Interviewer: What is the target, and where does the binder sit?

Designer: It is Immunity protein 10, from bacteria, possibly just one domain. The binder, a nanobody, lies across several strands and their neighboring loops. All structures and outcomes here are computed, with nothing measured at the bench.

Interviewer: The target sequence is MAKVNFKANVSHASKNSKDNYYMVGFANDKYDVDNYILFQKPITLRTDDDPDADINGLYAECNGDQCYNQVKKIIMTNGKFEIEVSDSLITVDISNIKLNKRIIGYMKEIFGDLLELKLTKEIVNKA

The starting nanobody is DVQLQASGGGSVQAGGSLRLSCVASQNIDFDDLAGWYRQVPGSQRERVALITFFGIYYAGSVEGRFTISRDNAKNSIYLQMNNLKPEDSAVYYCRANKRGYYWGQGTQVTVSS

In silico complex, binder last:
Amino acid sequence: MAKVNFKANVSHASKNSKDNYYMVGFANDKYDVDNYILFQKPITLRTDDDPDADINGLYAECNGDQCYNQVKKIIMTNGKFEIEVSDSLITVDISNIKLNKRIIGYMKEIFGDLLELKLTKEIVNKA
Amino acid sequence: DVQLQASGGGSVQAGGSLRLSCVASQNIDFDDLAGWYRQVPGSQRERVALITFFGIYYAGSVEGRFTISRDNAKNSIYLQMNNLKPEDSAVYYCRANKRGYYWGQGTQVTVSS
């Protein structure tokens, strides 16, 4: 997987109850999407489901490259989103993104213990 | 498990029109990331028209001439191609994303001058 660095100007977070997944994403532009990253994870799993199976795991896609269960760590600051995926590091400048409770909440649902938040106190209190 | 079937390709003279269809074997919500790519031999596959989670993207070379649409009740997306040019000749592929890639088999579009 190639090393990717880009600046995001749009973000997305949603819960798709019909299709049973959470989704979070960032892109460089709304209309001329040259760079993007997205993540999806099931909302619920049955007790006997294998979380390491592709359909049940953490899906990631960046610029057309996809993987399942290969995200190792996520570090988020007020202006940067860093993703360690397989043997690659993806860096997204999110200084133009207004983080809110919904985006942060869905990130926690998707990433769980993989997510390390290094946010200012004011943003955390507002989220 | 999910299969995509692309159809509607063929041969047409420059200025003509074609409508490509892509039908999924299972219920797929085409709102997340779905659309059309094309490839000429010896080149990488390029984006043509995408439904993204932020809106609809068109490549600059096709904007104003091509229109992507979806019918989720029929598990389908379409590409209406108008005012076709010889440089639009390629194998067209559809894709969908619902927690993974699903690629269709390609359909050949050939535009003669």

Each chain is numbered sequentially, without an antibody scheme. The first mutant combines F54V in CDR2 and N97S in CDR3. What do the original residues touch?

Designer: F54 rests against target V10, S11, H12, F26 and A27, while N97 hydrogen-bonds to target Q40, Y59 and E61. The pair comes out ahead in the prediction and becomes the current lead. V54 touches target V10 and K30, and S97 bonds to E61 and, through backbone, Q40. Binder D32 also gains a bond to Q40. Smaller side chains may let the loops settle, but neither swap can be credited alone.

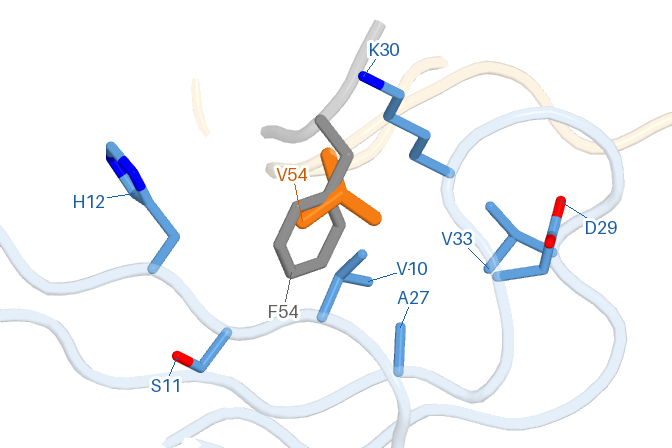
F54V near target V10, H12 and K30, with the old side chain gray, the new one orange and target residues blue. Here and below, any dashes link polar atoms that lie close in one sampled model; the text follows the consensus of the predictions, so the two can differ.

Interviewer: What about S97G, removing that serine's side chain?

Designer: S97 lies against target Y59, besides bonding to Q40 and E61. The mutant falls far behind in the prediction, with no reliable placement on the target. Losing the hydroxyl and loosening the loop could both contribute.

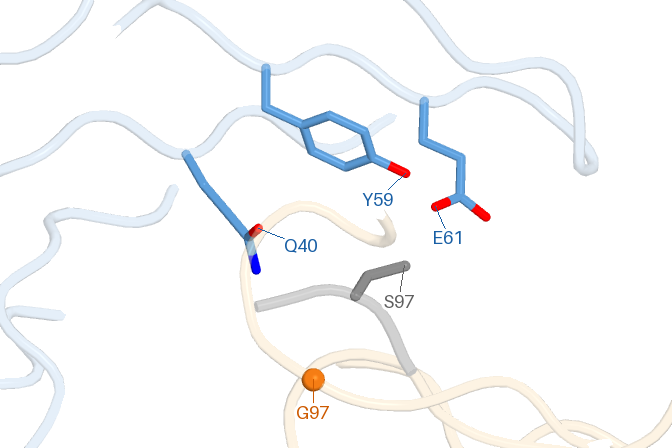
S97G laid onto the earlier design's pose, beside target Q40, Y59 and E61.

Interviewer: And F53M, in CDR2?

Designer: F53 nestles among target H12, M23, G25, F26, A27, Y36 and L38. Methionine comes out far behind, and the model cannot settle on a binding position. A flexible chain is probably a poor substitute for a broad, rigid ring here.

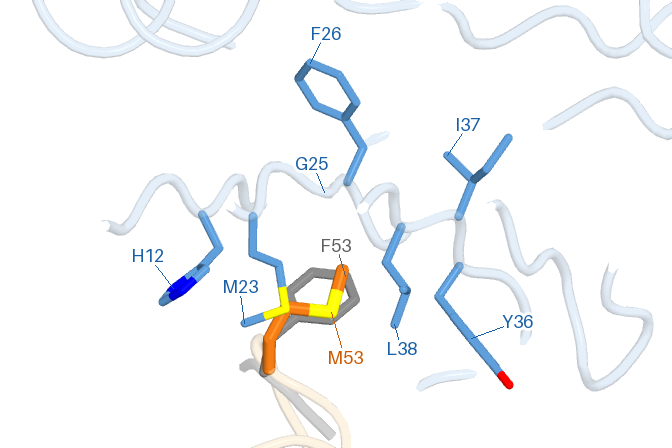
F53M among target H12, M23, F26, Y36 and L38.

Interviewer: In CDR1, how does D32L fare?

Designer: Binder D32 hydrogen-bonds to target Y21 and Q40 and touches M23. The prediction puts leucine far behind, without a trustworthy pose. It is similar in size but cannot make those side-chain bonds, which likely explains the drop.

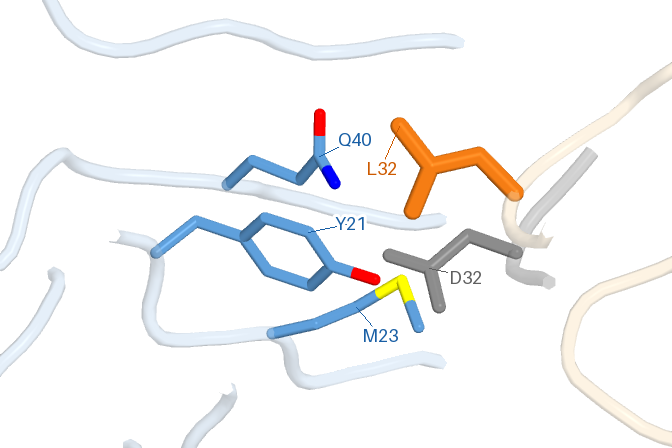
D32L beside target Y21, M23 and Q40.

Interviewer: What does Y57S do in CDR2?

Designer: Binder Y57 leans on target V33. Serine comes out ahead, so it is carried forward. It keeps that contact and adds a hydrogen bond to the V33 backbone, although binder R47 loses one to target D34. A short hydroxyl seems better placed for this loop.

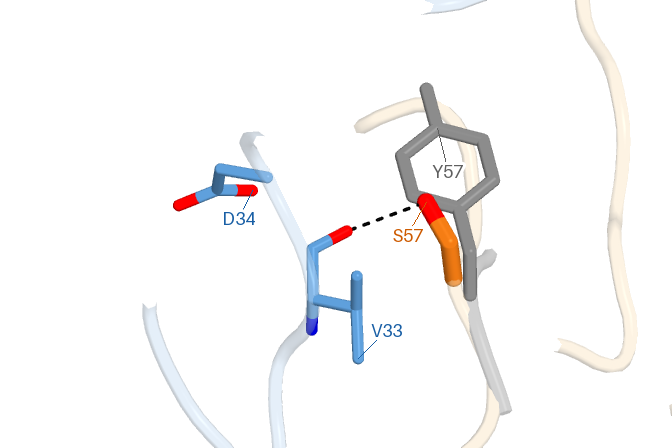
Y57S next to target V33 and D34.

Interviewer: Then D31K, a charge reversal in CDR1?

Designer: Binder D31 has no consistent partner on the target. The prediction places lysine ahead, and it joins the current lead. K31 only grazes target D19 in this model, so the benefit may be electrostatic: a positive charge replaces a negative one near an acidic residue.

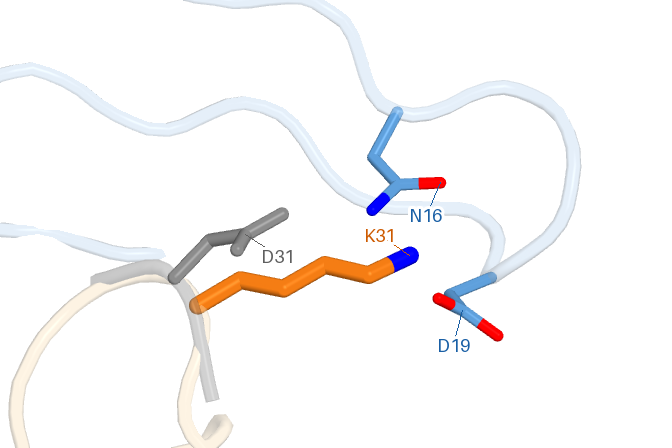
D31K near target N16 and D19.

Interviewer: How about R99F in CDR3?

Designer: R99 lies against target Y21 and P42, with a backbone hydrogen bond to Q40. The mutant comes out level and is not kept. The ring preserves those contacts and reaches target K41, I55 and Y59, but other contacts slip, including binder L33 against target L38. The gains and losses may cancel.

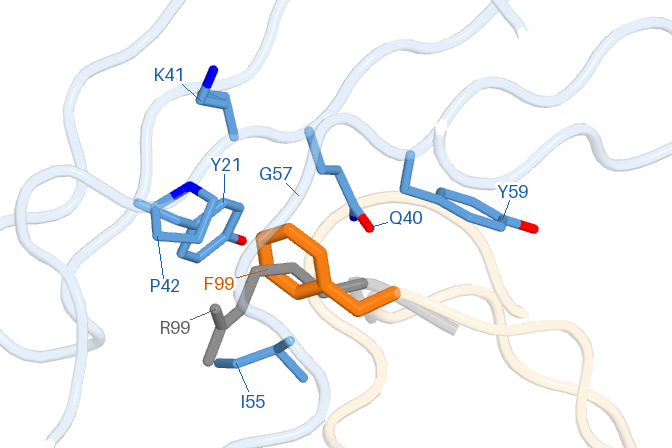
R99F among target Y21, Q40, P42, I55 and Y59.

Interviewer: And Y101A, further along that loop?

Designer: Y101 touches target Q66 and hydrogen-bonds to the backbone of G64. Alanine comes out ahead in the prediction and stays in the current lead. It still touches Q66, while binder R95 picks up a bond to G64 and binder S97 regains its backbone bond to Q40. Removing the ring may give CDR3 room to seat itself.

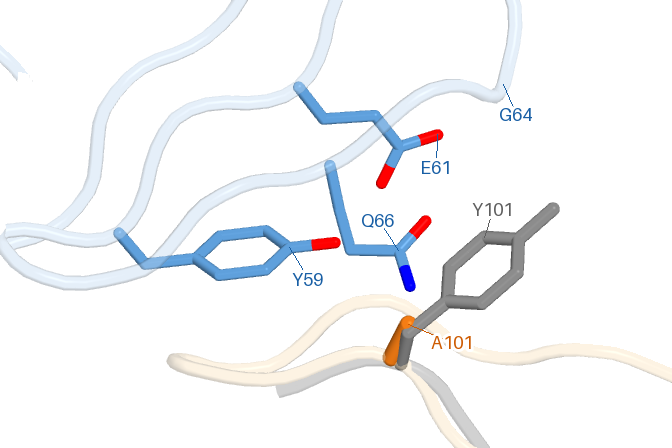
Y101A near target Y59, E61, G64 and Q66.

Interviewer: What happens with S97H?

Designer: S97 is bonded to target Q40 and E61. Histidine lands far behind in the prediction. It bonds to Q40 and touches Y59, but the E61 bond disappears, as does binder R95's bond to target G64. Taken with glycine, this suggests the position needs a compact polar group that reaches E61.

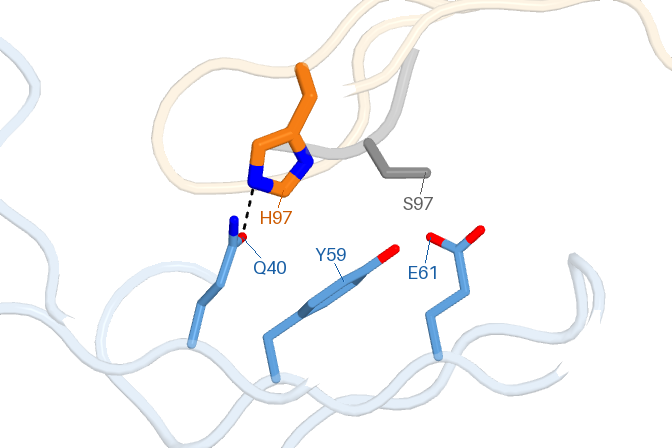
S97H beside target Q40, Y59 and E61.

Interviewer: Suppose T52W and V54N go into CDR2 together?

Designer: Binder T52 touches target V33, and binder V54 touches target V10. Together the swaps come out far behind. W52 spreads over target H12, G25, F26, A27, V33 and Y36, while N54 only skims K30 and Y31. Binder F53 loses G25, F26 and A27, so tryptophan may be displacing it, though the two swaps' effects cannot be separated.

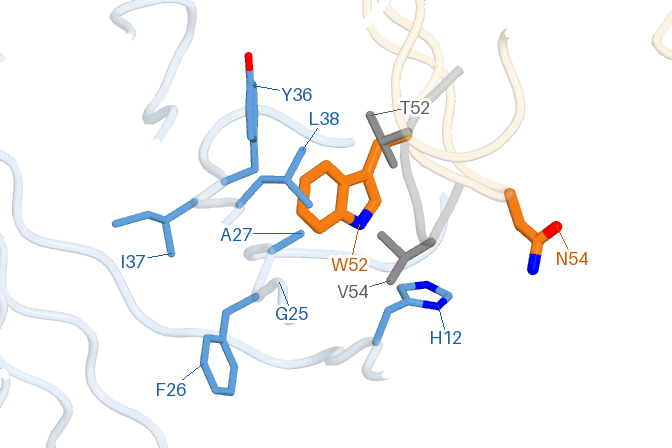
T52W and V54N, with target H12, G25, F26, A27 and Y36.

Interviewer: And D32G combined with R99F?

Designer: Binder D32 bonds to target Y21 and Q40, while R99 meets Y21, P42 and Q40. This mutant also trails far behind in the prediction. F99 keeps the arginine's contacts, but G32 makes only faint ones and loses both bonds. Since R99F alone is neutral on an earlier lead, glycine is the likelier cause.

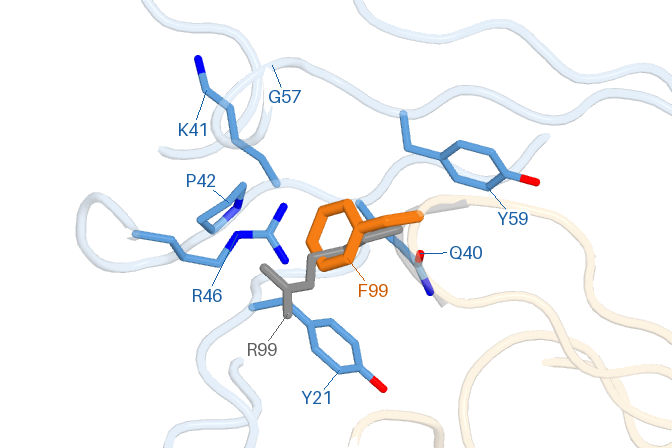
R99F in the double mutant, near target Y21, Q40, K41 and P42.

Interviewer: What about the binder's L33V in CDR1?

Designer: L33 sits against target Y36 and L38. Valine comes out neither ahead nor behind, so leucine stays. Both contacts survive, suggesting that either hydrophobic side chain can cover this spot.

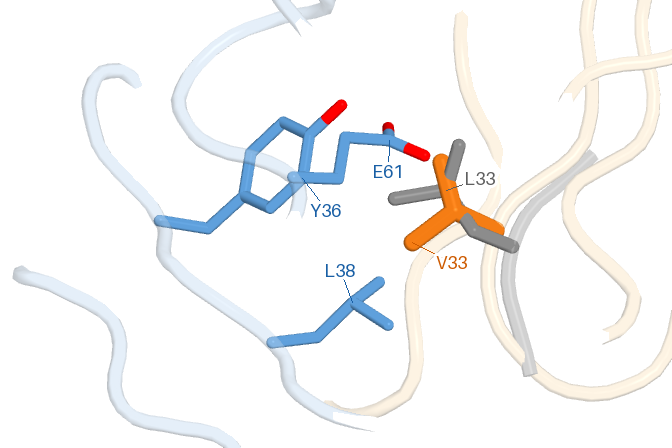
L33V beside target Y36 and L38.

Interviewer: How does F53T compare with the current lead?

Designer: F53 now spans target H12, M23, G25, F26, A27, Y36, I37 and L38. Threonine comes out behind. It hydrogen-bonds to H12 but gives up the rest of the patch, and one bond probably cannot replace so much buried surface. The contacts do not explain why its setback is smaller than methionine's.

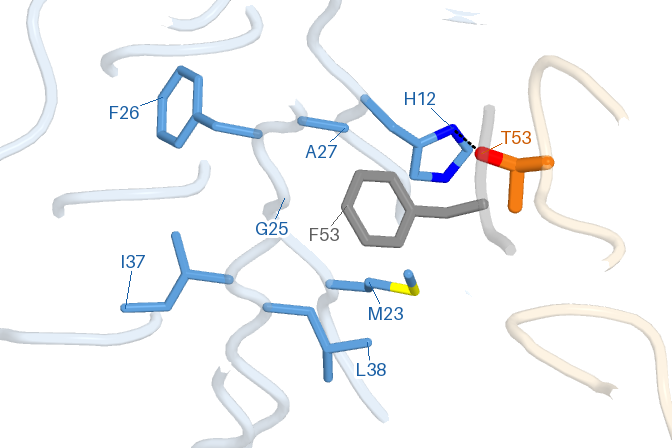
F53T among target H12, M23, F26, A27 and L38.

Interviewer: And K98S in CDR3?

Designer: K98 forms a salt bridge with target D19 and touches Y21. The prediction shows a tie, and lysine remains. Serine just brushes target Q40, but binder R99 gains a bond to the D19 backbone, and binder D29 one to target Y21. These may offset the lost bridge.

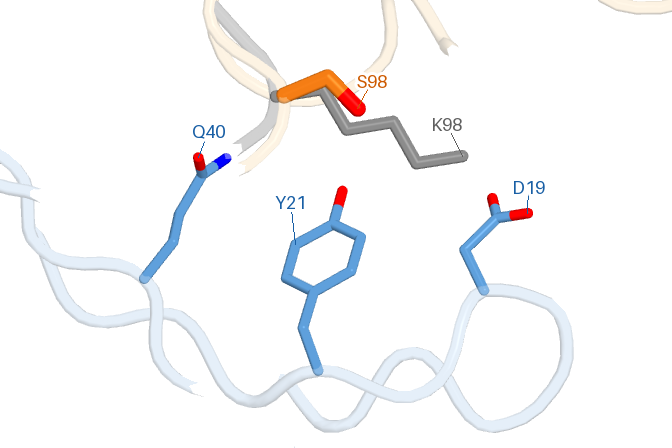
K98S near target D19, Y21 and Q40.

Interviewer: What does V54G do?

Designer: V54 rests on target V10. Glycine drops behind in the prediction. It makes only glancing contacts with V10 and its surroundings, and binder F53 loses target Y36. A modest side chain here may help hold the neighboring ring in place.

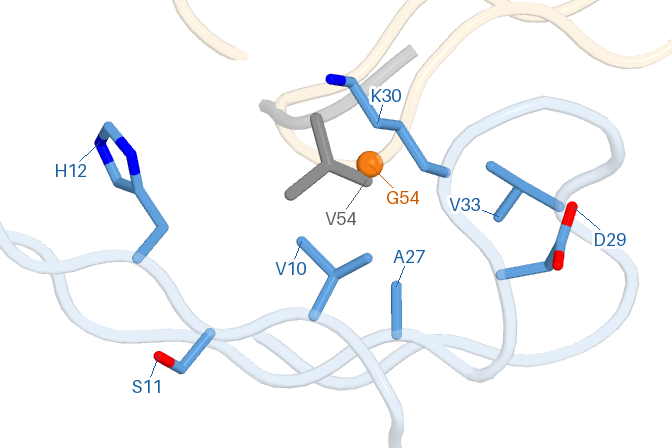
V54G near target V10, A27, K30 and V33.

Interviewer: And D32G by itself?

Designer: Binder D32 has its bonds to target Y21 and Q40, plus contact with M23. The mutant comes out far behind. Glycine hardly reaches those residues, and binder F53 loses M23 as well. This swap is therefore enough for a large setback without R99F. As with leucine, the missing hydrogen bonds are the likely reason.

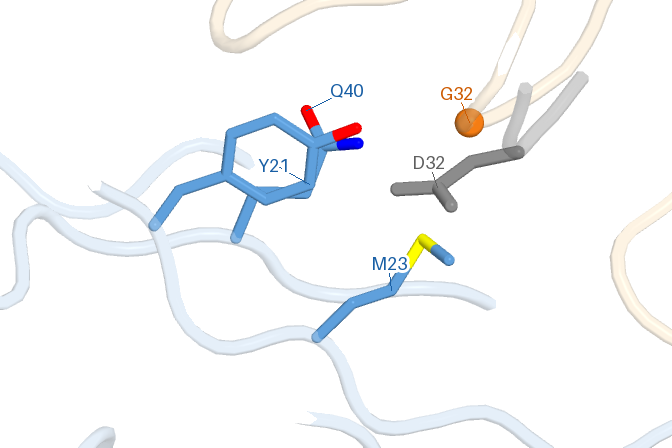
D32G beside target Y21, M23 and Q40.

Interviewer: Which design is best overall?

Designer: The one carrying D31K, F54V, Y57S, N97S and Y101A. It comes out far ahead of the start in the prediction, with a confidently modelled interface in which binder K31 forms a salt bridge with target D19.

Its sequence is DVQLQASGGGSVQAGGSLRLSCVASQNIDFKDLAGWYRQVPGSQRERVALITFVGISYAGSVEGRFTISRDNAKNSIYLQMNNLKPEDSAVYYCRASKRGAYWGQGTQVTVSS

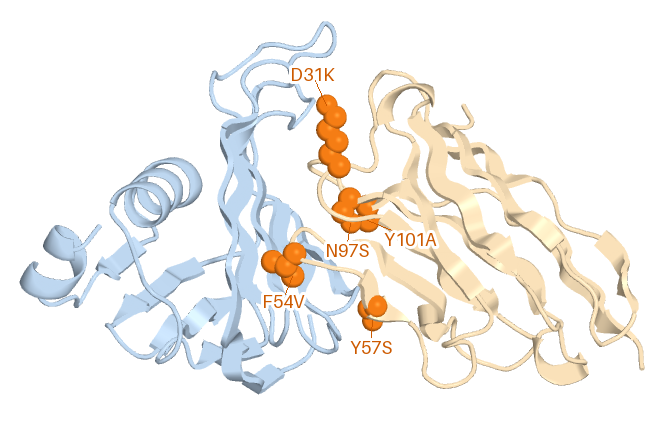
The final complex, with the target pale blue, the binder pale orange and side chains that differ from the start as orange spheres.

Interviewer: So what does this target want from a binder?

Designer: The predictions favor three anchors on the nanobody: an aromatic ring at 53 over the patch around target M23, F26 and L38; aspartate at 32, bonding to target Y21 and Q40; and a small polar residue at 97, reaching target E61. Around them, they favor lysine at 31 near target D19, a modest hydrophobic residue at 54, serine at 57 and alanine at 101. Binder positions 33, 98 and 99 tolerate the swaps tried.

They argue against glycine at 32, 54 or 97, leucine at 32, histidine at 97, methionine or threonine at 53, and the pairing of W52 with N54, which appears to crowd out the ring at 53.